Target, a diguanylate cyclase domain-containing protein from *Clostridioides difficile*: MDSETGLRNLKIFYNDVNMEISKSIRHNTDFSLMIVKLPYYGNLQTIFGENKTNKIVKYIGSNIIECTRNEDIIYSLQKDMIGILMPNTSLEGSKVVKDRIKKRIKELNLDLNNRGKYVNIDVKIAFLQYKSSFGDSINFKNIVEEELQYDV
Starting binder, a nanobody numbered sequentially along the chain: QVQLQESGGGLVQAGDSLRLSCAASGRTDDIIDMGWFRQAPGKEREFVAGIIPVFDSTHYADFVKGRFTISRDNVKNTVYLQMNSLKPEDTAVYYCAAKLAFEGGGYDRLYDYWGQGTQVTVSS

Predicted starting complex, target first:
Amino acid sequence: MDSETGLRNLKIFYNDVNMEISKSIRHNTDFSLMIVKLPYYGNLQTIFGENKTNKIVKYIGSNIIECTRNEDIIYSLQKDMIGILMPNTSLEGSKVVKDRIKKRIKELNLDLNNRGKYVNIDVKIAFLQYKSSFGDSINFKNIVEEELQYDV
Amino acid sequence: QVQLQESGGGLVQAGDSLRLSCAASGRTDDIIDMGWFRQAPGKEREFVAGIIPVFDSTHYADFVKGRFTISRDNVKNTVYLQMNSLKPEDTAVYYCAAKLAFEGGGYDRLYDYWGQGTQVTVSS
Repeated sequence: MDSETGLRNLKIFYNDVNMEISKSIRHNTDFSLMIVKLPYYGNLQTIFGENKTNKIVKYIGSNIIECTRNEDIIYSLQKDMIGILMPNTSLEGSKVVKDRIKKRIKELNLDLNNRGKYVNIDVKIAFLQYKSSFGDSINFKNIVEEELQYDV
Repeated sequence: QVQLQESGGGLVQAGDSLRLSCAASGRTDDIIDMGWFRQAPGKEREFVAGIIPVFDSTHYADFVKGRFTISRDNVKNTVYLQMNSLKPEDTAVYYCAAKLAFEGGGYDRLYDYWGQGTQVTVSS
């Protein structure tokens, strides 16, 4: 468990995804992985320092998690990166979750601006439905992570 | 596992000021949203003011109209509600509420933890 957030950590993530791969094969079920990158982490550290940056990331991460379903499992992959393991979820279902997260971030920015805090929070999101050509959890994570470059 | 304790309520006359306090204990580092609500007899609980600690970002219900100010002392983990120009219609039990990071809730911004309330009575 990550001590800062109480979320499952990267080690648990790899174990859980490997188990989900096995379940998917055994039961012929779909699952998807989503990665959400919190942008400009380094810039936030420069502007606010490490402690406040971690609190900002915690606030944003909590808002993201509220966009997920009860069966989804959330991980802290690294300081600026959240993983979302989505059992029984296709590409279409994953897109719904992405759209919900993007909408929540826009609403958060509007709310903060209305309160006189001009914050431009943004996230990058990538997701893929698992298929066997992606291999194990390490390779699958890397493939999904590479998709982040295409999200604006 | 956050405990919230309100204080500072009482009986005052219209036009008076009061300052409510809400002391938080327990998992205070996980608090991402705090606010004040009020409930008059026979009425539903209503939002008064809120603060997002990491940004010191404040938000007020329309009926406040600049009369109330929410503030925070992060060292003491205490949130205050300064209430000026009090009116008889402000008479209510005032509740402190908090939302913690990464706890389940609805898709909405729901407060998970509540204090016991403090009575504010404003006589005409």

Structures and binding outcomes on this page are all computed, by scoring modelled interfaces, and none is measured.

## Mutant 1: positions 54 and 102

Here's the takeaway for threonine in place of Val54 plus histidine in place of Phe102: binding is predicted to deteriorate badly. Val54, in CDR2, sits against the target's Lys55, Ile56 and Tyr59. Phe102, in CDR3, reaches Thr5, Leu7, Lys58, Gly61, Ser62 and Ile65, and its backbone hydrogen-bonds to Ser62. The model can't place either replacement reliably. Both mutations add polarity where the binder offers greasy surface, which probably hurts, though the pair can't be separated. The parent sequence stays.

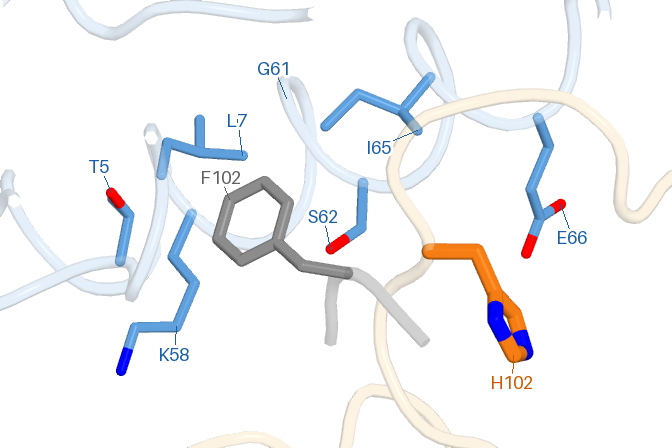
Histidine in place of Phe102, laid onto the earlier design's pose, with the old side chain gray, the new one orange and target residues including Leu7, Lys58, Ser62 and Ile65 blue. The close-ups each come from a single predicted structure, whose polar contacts are dashed; only those that persist from model to model count as bonds in the text.

## Mutant 2: positions 54 and 101

Alanine in place of Val54 with glutamate in place of Ala101, binding outlook: likely negative. In the parent sequence, Val54 touches the target's Lys55, Ile56 and Tyr59, while Ala101, in CDR3, rests on Lys58. Neither new residue gets a dependable position in the model. Alanine is smaller than valine and would fill less space beside Ile56, a possible part of the loss. Glutamate could in principle attract Lys58, but the prediction shows no benefit from it. The parent sequence is unchanged.

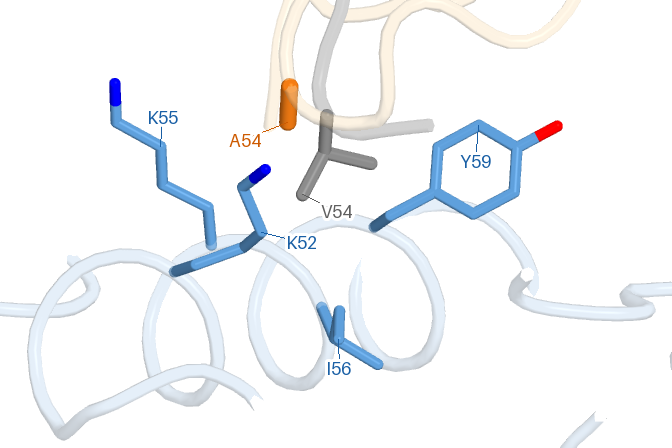
Alanine in place of Val54, with the target's Lys52, Lys55, Ile56 and Tyr59.

## Mutant 3: positions 55 and 106

Introducing asparagine in place of Phe55 and threonine in place of Gly106 into the binder lowers its predicted affinity for the target. Phe55, in CDR2, lies against the target's Ile56, Tyr59, Leu112 and Val119, and its backbone hydrogen-bonds to Lys117. Gly106, in CDR3, only grazes Glu66. The modelled contacts of both new residues are too uncertain to read. Asparagine is polar and lacks an aromatic ring, so it likely suits this greasy patch poorly; what threonine contributes is unclear. The parent sequence carries on.

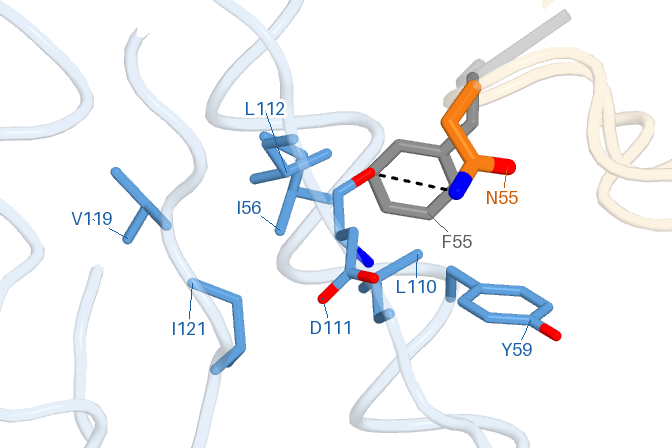
Asparagine in place of Phe55, with target residues including Ile56, Tyr59, Leu112 and Val119.

## Mutant 4: positions 57 and 109

The predicted effect of threonine in place of Ser57 and glutamate in place of Arg109 on binding, judged against the parent sequence, is about neutral. Ser57, in CDR2, touches the target's Arg115 and Lys117, and threonine holds no steady contact. Arg109, in CDR3, has no lasting partner, whereas glutamate forms a salt bridge with the target's Arg104. That attraction between opposite charges may offset what is lost at position 57. With no gain, the parent sequence remains.

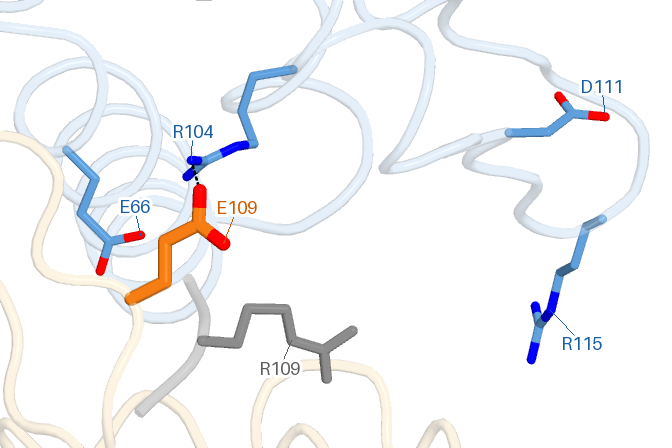
Glutamate in place of Arg109, with the target's Glu66, Arg104, Asp111 and Arg115.

## Mutant 5: positions 57 and 107

Here's the takeaway for proline in place of Ser57 plus phenylalanine in place of Tyr107: binding is predicted to deteriorate sharply. Ser57 touches the target's Arg115 and Lys117. Tyr107, in CDR3, lies against Cys67 and Arg100, with a backbone hydrogen bond to Arg104. The model gives no trustworthy placement for either new side chain. Phenylalanine keeps the ring and loses only the hydroxyl, so the size of the drop is hard to assign to one mutation. The parent sequence stays in place.

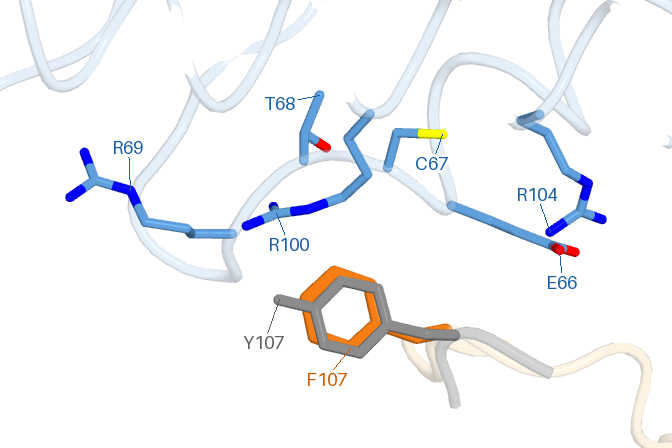
Phenylalanine in place of Tyr107, with target residues including Cys67, Arg100 and Arg104.

## Mutant 6: positions 29 and 52

Serine in place of Asp29 with arginine in place of Ile52, binding outlook: likely negative. Residue 29, in CDR1, makes only slight contact with the target's Lys58 before and after. Ile52, in CDR2, rests on Tyr59. Arginine keeps that contact, adds a hydrogen bond to Tyr59 and forms a salt bridge with Asp111, while the binder's His59 loses its contact with Arg115. Perhaps a long, charged side chain fits this spot less well than compact isoleucine, despite its new partners. The parent sequence holds.

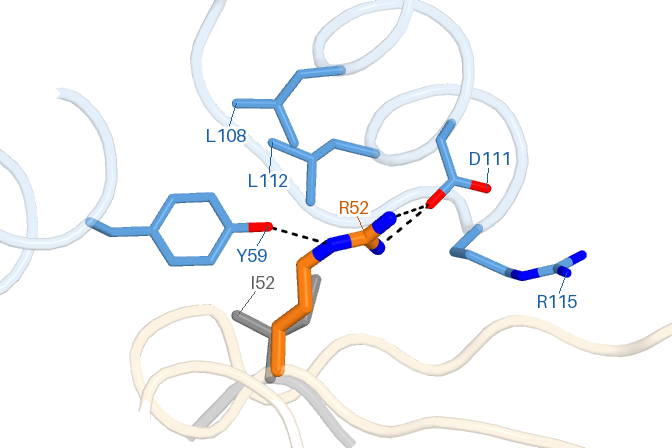
Arginine in place of Ile52, with target residues including Tyr59, Asp111 and Arg115.

## Mutant 7: positions 29 and 109

Introducing asparagine in place of Asp29 and serine in place of Arg109 into the binder lowers its predicted affinity for the target. Position 29 again makes only marginal contact with the target's Lys58. Arg109 has no steady partner, and serine merely brushes Glu66. Elsewhere, the backbone of the binder's Asp56 gains a hydrogen bond to Lys117. These contacts don't explain the loss. The parent sequence is kept.

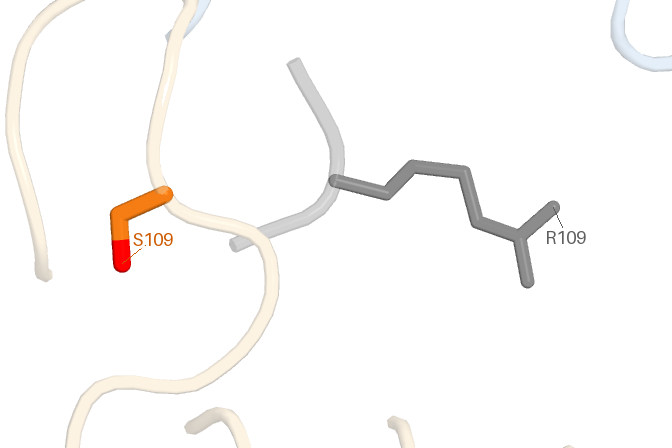
Serine in place of Arg109, with the old binder laid onto the new pose and no target residue close enough to be drawn.

## Mutant 8: positions 58 and 59

The predicted effect of tryptophan in place of Thr58 and glutamine in place of His59 on binding, judged against the parent sequence, is a reduction. Both positions are in CDR2, near the target's Arg115. Residue 58 touches it only lightly, even as bulky tryptophan. His59 lies against Arg115, and glutamine does too, adding a hydrogen bond. The backbone of Asp56 also gains a hydrogen bond to Lys117. Nothing here accounts for the poorer result, a reminder that added contacts don't guarantee better predicted binding. The parent sequence stands.

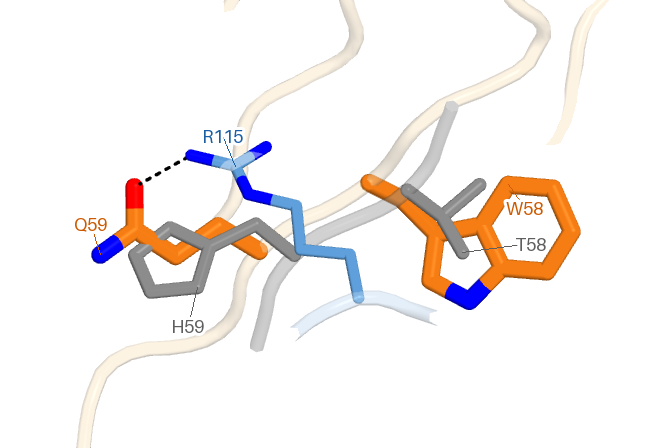
Glutamine in place of His59 and tryptophan in place of Thr58, with the target's Arg115.

## Mutant 9: positions 57 and 108

Here's the takeaway for arginine in place of Ser57 plus lysine in place of Asp108: binding is predicted to improve. Ser57 touches the target's Arg115 and Lys117; arginine instead hydrogen-bonds to the backbone of Leu108 and Asn109. In CDR3, residue 108 stays at the edge of Glu66, where lysine replaces a negative charge with a positive one. Phe55 gains Leu110 but loses Val119 and its backbone bond to Lys117, and Val54 loses Tyr59. Arginine's longer, polar side chain may help by reaching that backbone, but the two mutations aren't separated. This mutant becomes the new parent sequence.

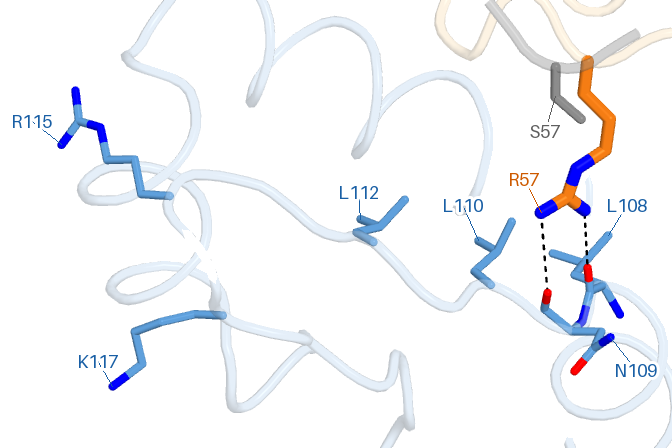
Arginine in place of Ser57, with target residues including Leu108, Asn109, Arg115 and Lys117.

## Mutant 10: positions 104 and 107

Asparagine in place of Gly104 with tryptophan in place of Tyr107, binding outlook: likely negative. Both are in CDR3. Gly104 barely meets the target's Ile65, and asparagine has no steady contact. Tyr107 covers Cys67, Thr68, Arg69 and Arg100, while tryptophan keeps only the two arginines. The binder also shifts: Arg109 gains a hydrogen bond to the backbone of Ile65, but backbone bonds from Phe102 to Ser62 and from Gly106 to Thr68 disappear. Tryptophan's extra bulk may not fit here. The mutant from trial 9 remains the parent sequence.

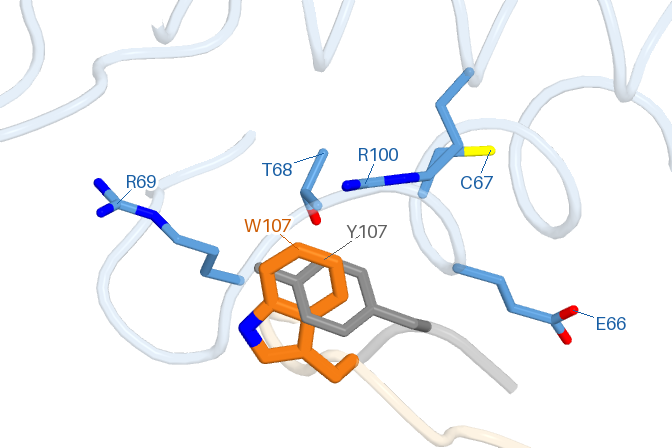
Tryptophan in place of Tyr107, with the target's Glu66, Cys67, Thr68, Arg69 and Arg100.

## Mutant 11: positions 55 and 57

Introducing serine in place of Phe55 and valine in place of Arg57 into the binder greatly lowers its predicted affinity for the target. Phe55 lies against the target's Ile56, Tyr59, Leu110 and Leu112, and Arg57 hydrogen-bonds to the backbone of Leu108 and Asn109. The model settles on no reliable contacts for the replacements. Serine is small and polar, a likely poor substitute for an aromatic ring among greasy residues, though valine's share is unknown. The parent sequence is retained.

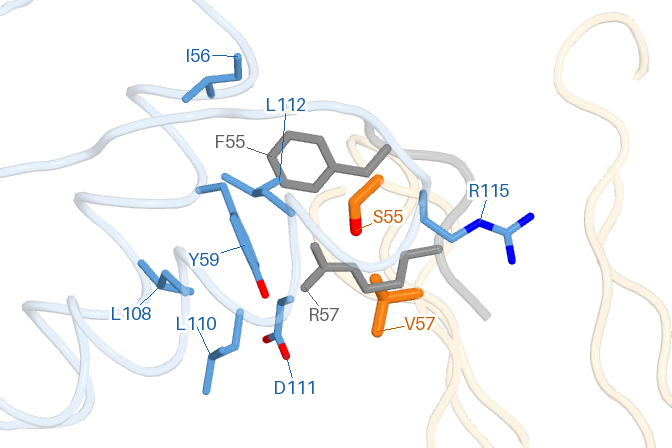
Serine in place of Phe55 and valine in place of Arg57, with target residues including Ile56, Tyr59, Leu108 and Leu112.

## Mutant 12: positions 54 and 109

The predicted effect of alanine in place of Val54 and aspartate in place of Arg109 on binding, judged against the parent sequence, is a large reduction. Val54 touches the target's Lys52, Lys55 and Ile56; smaller alanine loses Lys52. Arg109 sits against Arg104, a pairing of like charges. Aspartate leaves it but ends up close to Glu66, so one probable repulsion replaces another. Which mutation costs more can't be told. The parent sequence stays as it is.

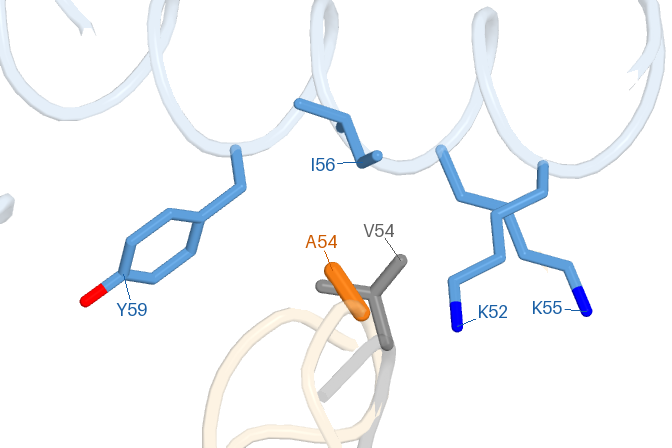
Alanine in place of Val54, with the target's Lys52, Lys55, Ile56 and Tyr59.

## Mutant 13: positions 32 and 104

Here's the takeaway for valine in place of Ile32 plus phenylalanine in place of Gly104: binding is predicted to improve by a wide margin. Ile32, in CDR1, touches the target's Tyr59; valine touches Lys58, Tyr59 and Ser62. Gly104 barely meets Ile65, and phenylalanine finds no steady contact. The whole pose shifts. Glu103 gains a hydrogen bond to Ser76, Gly106 a backbone-to-backbone one with Ser76, and Tyr107 a contact with Ile12, while Phe102 loses Thr5, Leu7 and Lys58. The gain seems to come with this new placement of CDR3, but neither mutation can be credited alone. This mutant becomes the parent sequence.

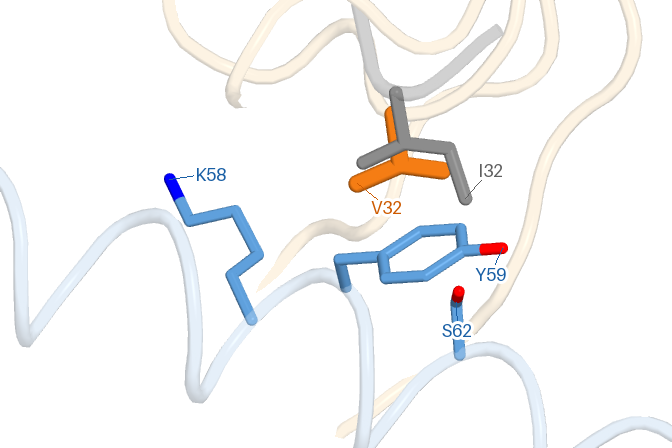
Valine in place of Ile32, with the target's Lys58, Tyr59 and Ser62.

## Mutant 14: positions 106 and 107

Arginine in place of Gly106 with arginine in place of Tyr107, binding outlook: likely strongly negative. Gly106 shares a backbone-to-backbone hydrogen bond with the target's Ser76, and arginine swaps it for contact with Ile12. Tyr107 touches Ile12, Ile73 and Tyr75 and hydrogen-bonds to Asp16; arginine keeps only Ile73. Glu103 also loses Ser76, and Lys108 loses Ile82. Arginine has no aromatic ring to lay against these greasy residues, a plausible part of the loss. The parent sequence remains.

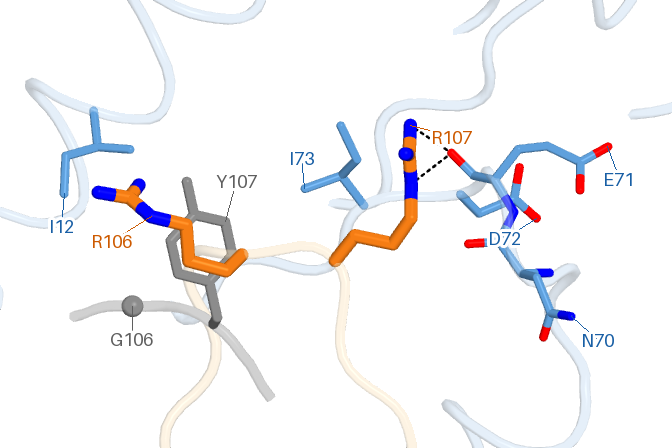
Arginine in place of Tyr107 and of Gly106, with the old binder laid onto the new pose and target residues including Ile12, Asp72 and Ile73.

## Mutant 15: positions 57 and 101

Introducing methionine in place of Arg57 and isoleucine in place of Ala101 into the binder leaves its predicted affinity for the target about the same. Arg57's hydrogen bonds to the backbone of Leu108 and Asn109 give way to methionine's contacts with Leu112 and Arg115. Isoleucine keeps Ala101's contact with Lys58 and adds Gly61 and Ile65. Phe55 trades Leu110 for Val119 and a backbone bond to Lys117, Val54 gains Tyr59, and Lys108 loses Tyr75. New greasy contacts may simply balance the lost polar ones. The parent sequence is not replaced.

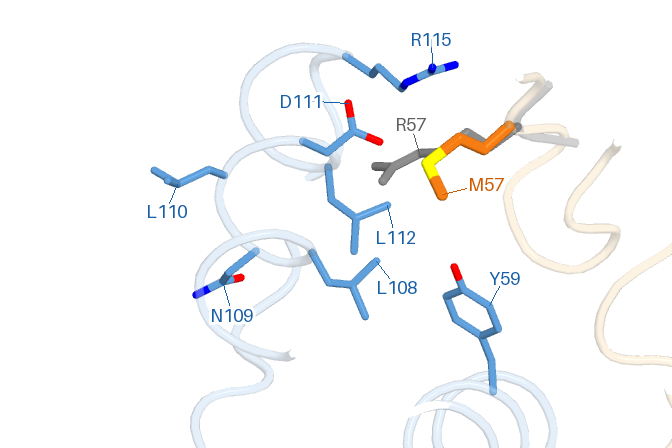
Methionine in place of Arg57, with target residues including Leu108, Asn109, Leu112 and Arg115.

## Final design

The best design is the mutant from trial 13, predicted to bind far better than the start. It carries valine at 32, arginine at 57, phenylalanine at 104 and lysine at 108.

Final binder: QVQLQESGGGLVQAGDSLRLSCAASGRTDDIVDMGWFRQAPGKEREFVAGIIPVFDRTHYADFVKGRFTISRDNVKNTVYLQMNSLKPEDTAVYYCAAKLAFEFGGYKRLYDYWGQGTQVTVSS

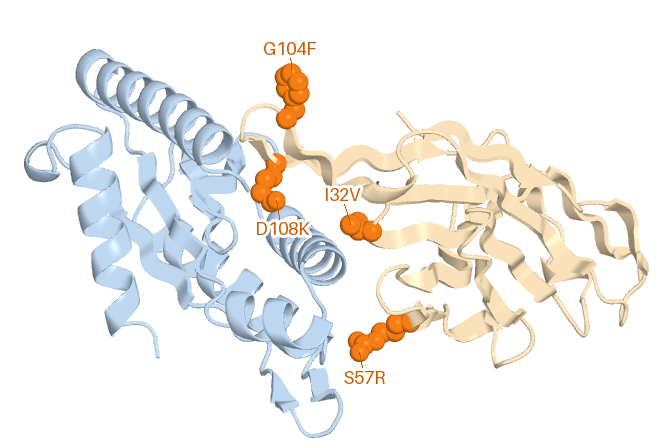
The whole final complex, with the target pale blue, the binder pale orange and the side chains that differ from the start shown as orange spheres.

## What this target wants from a binder

The predictions favor a greasy CDR2 against the target's Ile56, Tyr59, Leu110 and Leu112. An aromatic residue at 55 and valine at 54 look worth keeping: every polar or smaller replacement tried there scores worse, though always alongside another mutation. Position 57 is more tolerant. Arginine belongs to an improved pair, and threonine and methionine appear in neutral ones, but proline and valine appear in much poorer pairs.

In CDR3, tyrosine at 107 suits Ile12, Ile73, Tyr75 and Asp16 in the final pose, and phenylalanine, tryptophan and arginine all come with losses. Glycine at 106 is best left alone, since its backbone meets Ser76 and both larger residues tried there accompany losses. Phe102 also looks worth keeping. Position 101 accepts isoleucine in a neutral pair, while glutamate comes with a loss.

Charge calls for care. Asp30 pairs with the target's Lys58 and Lys99 with Glu66; neither was varied, so keeping them is sensible rather than proven. At 109, a negative charge is neutral in one pair, near Arg104, and part of a large loss in another, near Glu66. Valine at 32 with phenylalanine at 104 is favored as a pair, with the credit still unassigned.